# Design review: a nanobody against a bacterial NTF2 family protein

The target is a bacterial protein of the nuclear transport factor 2 (NTF2) family, possibly a single domain of it.

Target sequence: MILLFLAIGSSDNSDSKKTTKDPRTQRIESQFSQWDGSHRNLVKLIKESMNDAKSFEHVETSYWDMGEYLIVKTTFRGKNAFGGVVKNWVKAKVDLDGNILEVLEQGP

Starting nanobody (VHH): EVQLVESGGGVVQPGGSLRLSCAASGFTFRLFAMYWYRQAAGIERELIASISGSGRTNYVDSVKGRFTISRDNSENTMYLQMNSLRAEDTGLYYCATKVGLGGDGNTVWGQGTLVTVSS

The site spans a target helix bearing Leu45 and Ser49, the loop after it, and strands bearing Asn88, Val90, Glu102, Val103 and Gln106. Nanobody numbering is sequential and follows no antibody scheme, and every substitution is in the binder. All structures and outcomes come from a model that predicts and scores the interface, and none is confirmed by experiment.

## CDR2 and CDR3 across the helix and strands

Variant 1 makes S52H, G100L and L101K in the starting nanobody, the initial working design. Binder Ser52 grazes target Glu102, and binder Gly100 grazes target Ser49 and Gln106. Binder Leu101 rests against target Leu45, Ser49 and Val90, with a backbone hydrogen bond to Ser49. The variant scores below the working design and is dropped. It cannot be placed reliably on the target. Lysine on a largely nonpolar patch is a plausible cause, though the other substitutions may contribute.

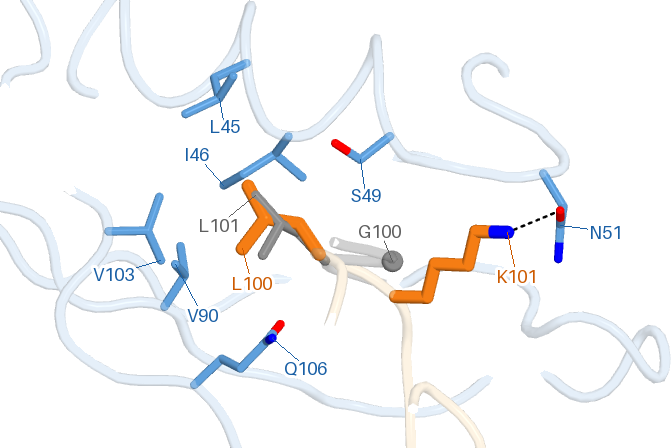
L101K and G100L near target Leu45, Ser49, Val90 and Gln106, with old side chains gray, new ones orange and target residues blue. Dashes in these pictures mark polar contacts in a single prediction; the text goes by what most predictions agree on, which may be fewer bonds.

Variant 2 combines G53I, K98E and N106S. Binder Gly53 lightly touches target Glu102, while binder Lys98 and Asn106 hydrogen-bond to target Gln106, the former through backbone. The result is a predicted loss. The binding geometry is uncertain, so crowding by isoleucine and the charge reversal remain only possible explanations.

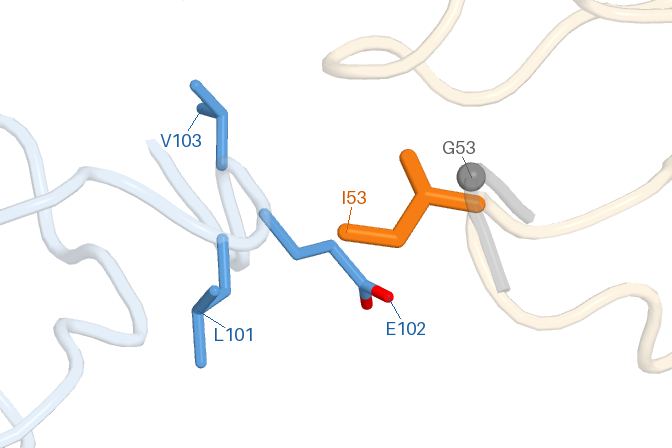
G53I, laid onto the earlier design's pose, beside target Leu101, Glu102 and Val103.

Variant 3 carries S54G, V99L and N106T. Binder Ser54 makes backbone and side-chain hydrogen bonds to target Glu102, binder Val99 brushes target Ser49, and binder Asn106 bonds to target Gln106. This combination is inferior by the score. No dependable pose emerges, and removing the serine hydroxyl may be part of the cost.

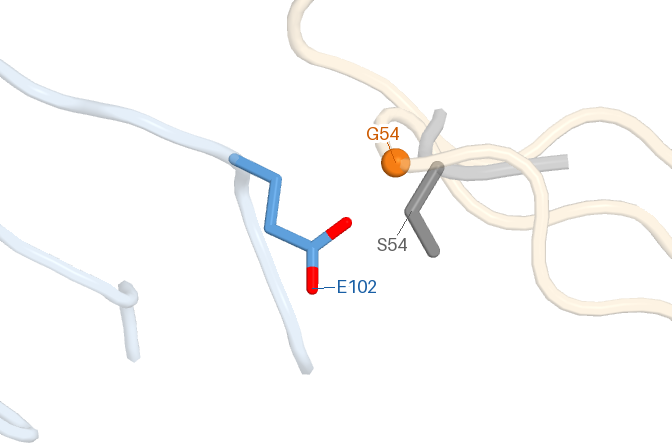
S54G beside target Glu102.

Variant 4 makes G100Q alone, at the glycine that skims target Ser49 and Gln106. It scores about level with the working design and is not kept. Backbone hydrogen bonds appear from binder Gln100 to target Gln106 and from binder Gly53 to target Glu102, apparently with little net benefit.

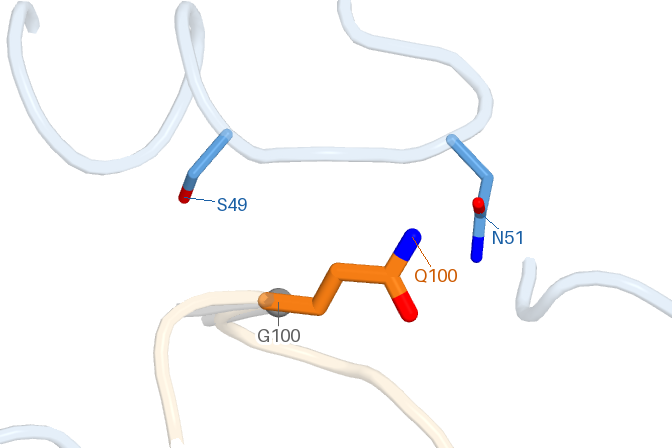
G100Q with target Ser49 and Asn51.

Variant 5 introduces R56S, K98Q and T107A. Binder Arg56 forms a salt bridge with target Glu102, binder Lys98 has its backbone bond to target Gln106, and binder Thr107 makes no lasting contact. The set is expected to reduce affinity, so the starting design stays. The complex is not confidently modelled, but serine cannot form the salt bridge, which may contribute.

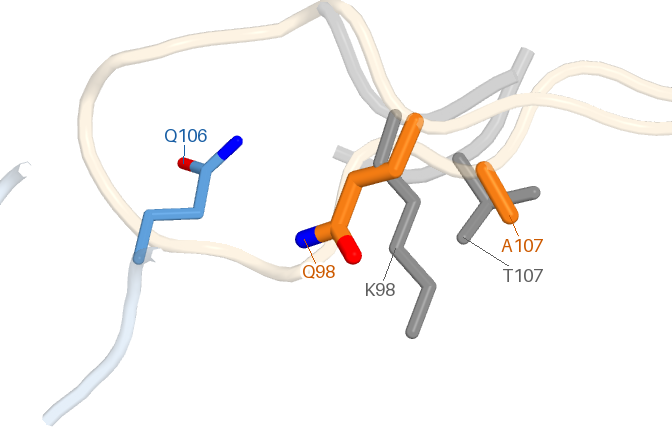
K98Q and T107A with target Gln106.

## CDR3 and CDR1 around the helix and its following loop

Variant 6 makes G100Y, again replacing the glycine that lightly meets target Ser49 and Gln106. It scores far above the working design and replaces it. Binder Tyr100 only grazes target Ser49, Met50, Asn51 and Gln106, but backbone hydrogen bonds appear from binder Gly53, Leu101 and Gly103 to target Glu102, Ser49 and Asn88, respectively. Tyrosine may settle the loop into a favorable shape. Merely replacing glycine seems insufficient, since glutamine brings no gain.

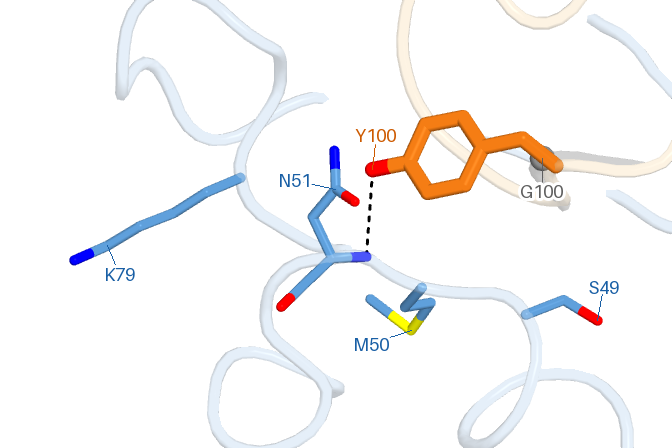
G100Y with target Ser49, Met50, Asn51 and Lys79.

Variant 7 adds G102N, where the binder glycine has faint contact with target Phe76, Asn88 and Gln106. Predicted affinity is essentially unchanged, and the working design stands. The asparagine hydrogen-bonds to target Asn51, perhaps only repaying the cost of taking its amide out of water.

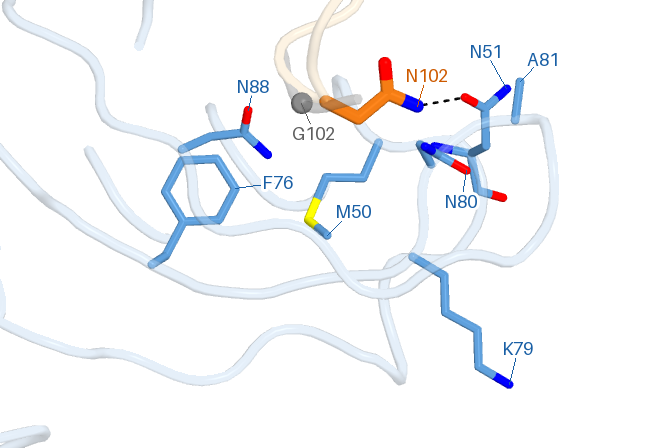
G102N among target Met50, Asn51, Phe76, Asn80 and Asn88.

Variant 8 joins G102N to F32W and A33P in CDR1. Binder Phe32 lies against target Val103, binder Ala33 has no stable contact, and binder Gly102 has the faint contacts just described. A large predicted gain follows, and all three substitutions are carried forward.

Binder Trp32 now spans target Leu45, Ser49 and Val103, binder Pro33 brushes target Val103, and binder Asn102 nestles against target Met50, Asn51 and Asn80. Binder Leu31 adds packing with target Glu102, while binder Leu101 reaches target Phe76 and gains a backbone bond to target Asn88. The larger indole plausibly bridges helix and strand while proline stiffens CDR1. Since G102N alone is neutral, the CDR1 changes likely matter, but their shares cannot be separated.

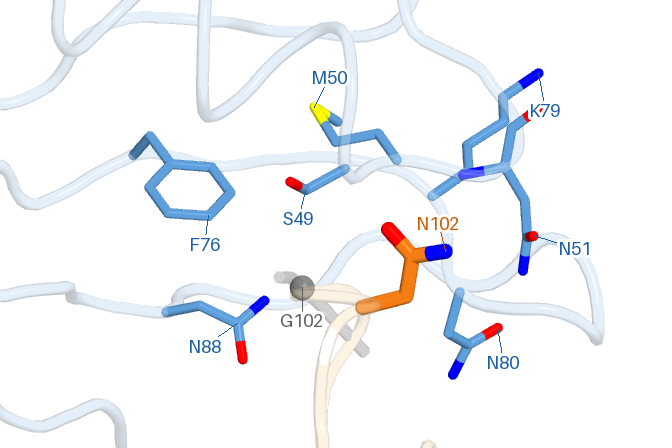
G102N with target Ser49, Met50, Asn51 and Asn80.

## The CDR3 backbone and the target's Glu102 strand

Variant 9 makes V99N, at a binder valine that only skims target Ser49. It is far inferior by the score and is set aside. Binder Asn99 grazes target Gln106, and binder Tyr100 packs against that same residue. Binder Leu101 loses its backbone bonds to target Ser49 and Asn88 and its packing with target Gln106. In this setting, valine seems to help position its neighbors.

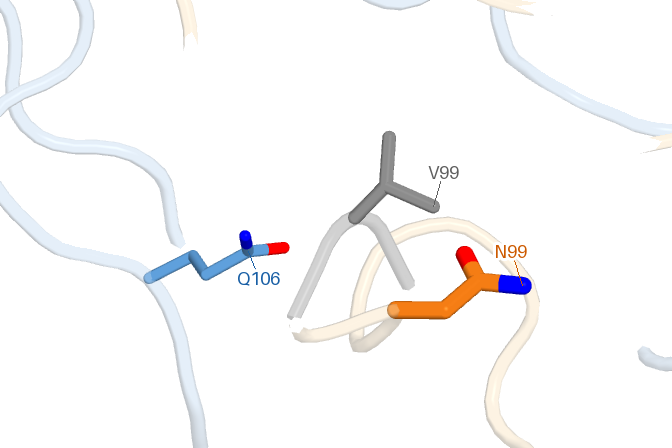
V99N near target Gln106, with the old binder laid onto the new pose.

Variant 10 combines L31N, P33A and S54Y. Binder Leu31 sits against target Ile100, Leu101 and Glu102 and pairs backbones with target Val103. Binder Pro33 brushes that valine, and binder Ser54 bonds to target Glu102. The variant is expected to reduce affinity sharply. Its placement is unresolved, and lost nonpolar packing or a bulky tyrosine beside the glutamate could each be responsible.

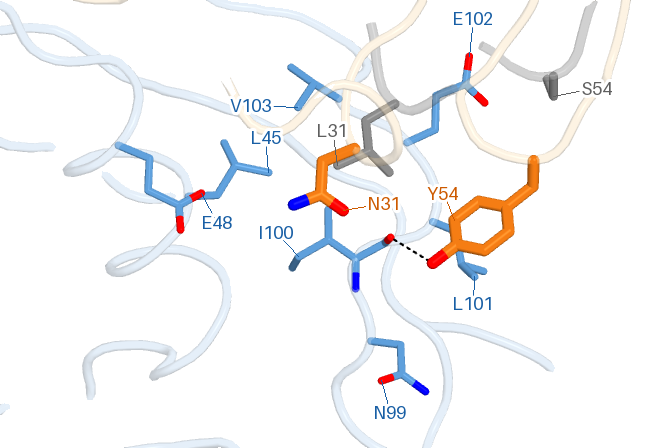
L31N and S54Y near target Leu45, Ile100, Leu101, Glu102 and Val103.

Variant 11 carries P33A, S54G and Y100N. The proline lightly meets target Val103, the serine bonds to target Glu102, and the tyrosine skims target Ser49, Asn51 and Gln106. The predicted loss is large. Binder Ala33 has no steady partner, binder Gly54 keeps only the backbone bond, and binder Asn100 grazes target Ser49 and Gln106. Binder Leu101 also leaves target Phe76. Several supports seem to weaken together, and none can be singled out.

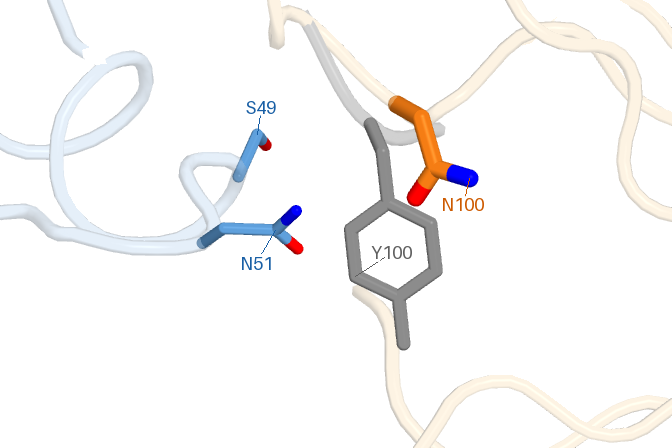
Y100N with target Ser49 and Asn51.

Variant 12 introduces L31K, L101R and G103I. Binder Leu31 lies along target Ile100 to Val103. Binder Leu101 packs against target Ile46, Ser49, Phe76, Val90 and Gln106, with backbone bonds to target Ser49 and Asn88, and binder Gly103 also bonds to that asparagine. This variant scores far below the working design. No trustworthy pose results, possibly because charged side chains suit neither leucine's surroundings or because isoleucine strains the loop.

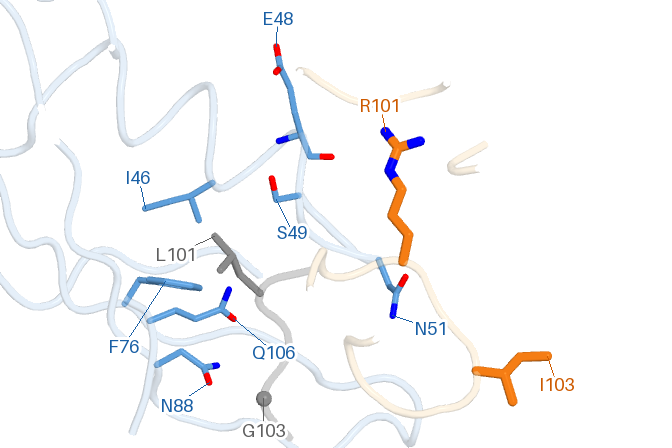
L101R and G103I, laid onto the earlier design's pose, near target Ile46, Ser49, Phe76 and Asn88.

Variant 13 makes G53L, L101D and N102F. Binder Gly53 has a backbone bond to target Glu102, binder Leu101 occupies the patch just described, and binder Asn102 lies against target Met50, Asn51 and Asn80. The outcome is a large predicted loss, leaving variant 8 as the working design. The new contacts cannot be assigned with confidence. Burying aspartate is a likely penalty, although either bulky replacement could also clash.

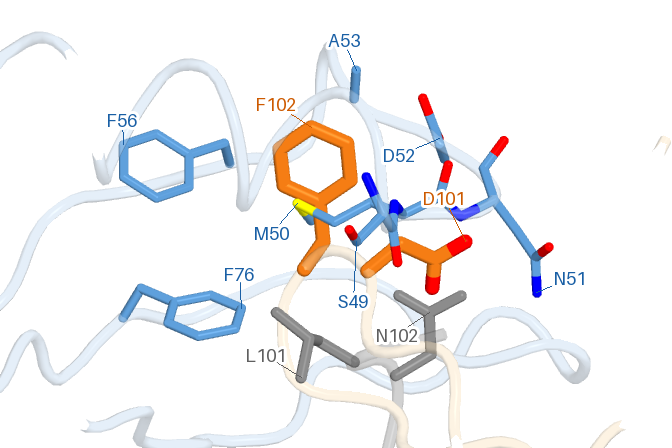
N102F and L101D, laid onto the earlier design's pose, near target Ser49, Met50, Asn51 and Phe76.

## The CDR3 tip and its flanks

Variant 14 makes N102H alone, replacing the asparagine that rests on target Met50, Asn51 and Asn80. It scores below the working design. Histidine keeps the packing with target Met50 and Asn80 but not Asn51. Binder Leu101 and Gly103 lose their backbone bonds to target Asn88, and binder Leu31 no longer packs against target Glu102. The ring may push the loop out of position.

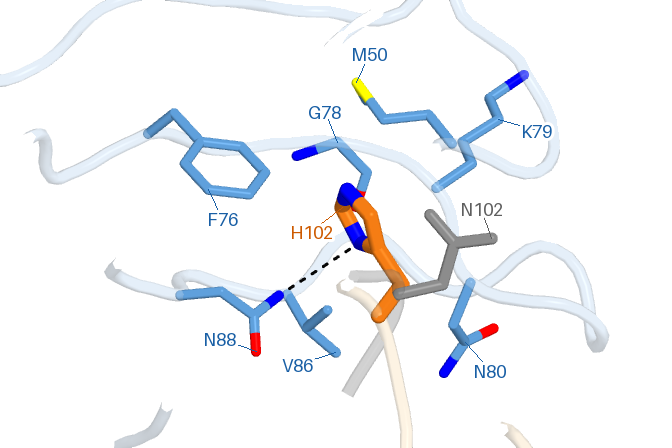
N102H among target Met50, Phe76, Asn80 and Asn88.

Variant 15 makes Y100F, removing the hydroxyl from a tyrosine in light contact with target Ser49, Asn51 and Gln106. The change is expected to reduce affinity, and tyrosine stays. Phenylalanine brushes target Ser49, Met50 and Asn51. The hydroxyl appears to matter, but these contacts do not show why.

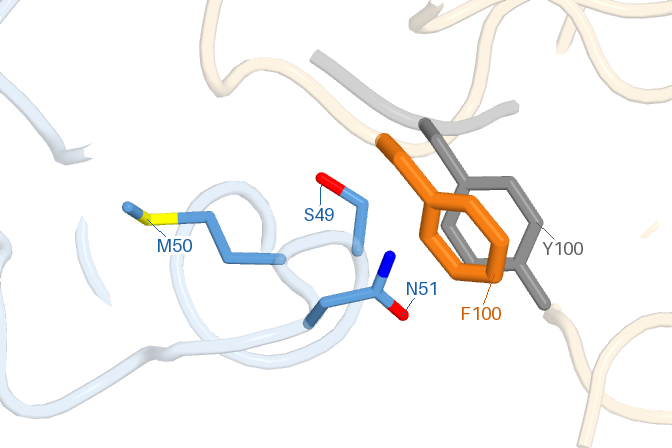
Y100F with target Ser49, Met50 and Asn51.

Variant 16 combines V99N, G105L and N106T. Binder Val99 grazes target Ser49, while binder Gly105 and Asn106 have no persistent contact in the working design. The variant is superior by the score and is adopted.

Binder Leu105 packs against target Gln106 and Gly107, binder Asn99 skims target Ser49 and Gln106, and binder Thr106 has no steady partner. Binder Trp32 reaches target Gln106, binder Ser52 bonds to target Glu102, and binder Tyr100 pairs backbones with target Ser49. Binder Leu101 gives up packing with target Ile46 and Ser49, as does binder Leu31 with target Glu102. Because V99N alone is a large predicted loss, its companions probably offset it or support a different loop arrangement.

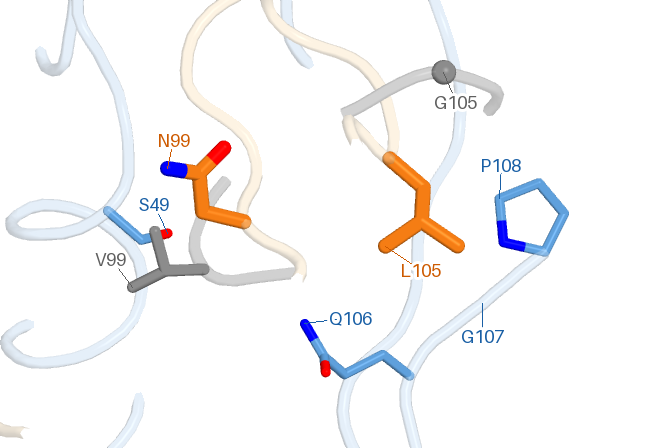
G105L and V99N near target Ser49, Gln106, Gly107 and Pro108, with the old binder laid onto the new pose.

## The whole interface

Variant 16 is the best design overall and scores far above the start. It carries F32W, A33P, V99N, G100Y, G102N, G105L and N106T.

Final sequence: EVQLVESGGGVVQPGGSLRLSCAASGFTFRLWPMYWYRQAAGIERELIASISGSGRTNYVDSVKGRFTISRDNSENTMYLQMNSLRAEDTGLYYCATKNYLNGDLTTVWGQGTLVTVSS

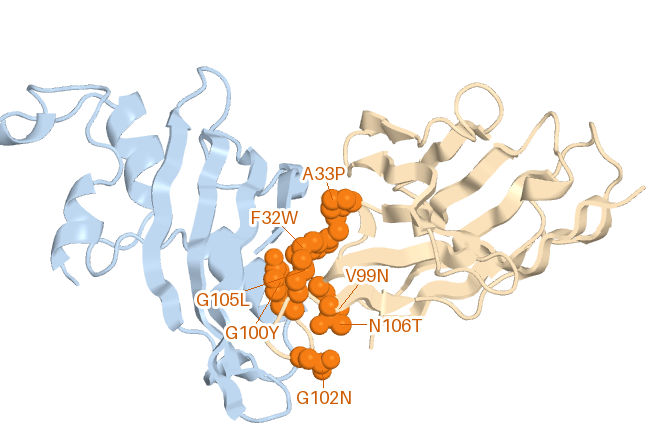
The final complex, with the target pale blue, the binder pale orange and side chains that differ from the start as orange spheres.

In CDR1, the predictions favor nonpolar Leu31, Trp32 and Pro33 over the surface around target Leu45 and Val103. In CDR2, they favor small hydrogen-bonding residues at positions 52 to 54, joined by Arg56, around target Glu102.

In CDR3, they favor tyrosine at position 100. In the final model it packs against target Phe76, Asn88 and Val90 and hydrogen-bonds to the backbone of target Trp89 and Gly107. Binder Leu101 now rests on target Asn51 and pairs backbones with it and with target Ser49. Asparagine is preferred to histidine at binder position 102, while binder Gly103, Asp104 and Leu105 meet target Asn88, Val86 and Gln106, respectively.

The predictions argue against removing the binder's Tyr100 hydroxyl or making V99N alone. Less firmly, since these changes occur only in combinations, they also disfavor charge at binder positions 31 and 101, bulk at 52 to 54, and removal of the side chains that hold target Glu102.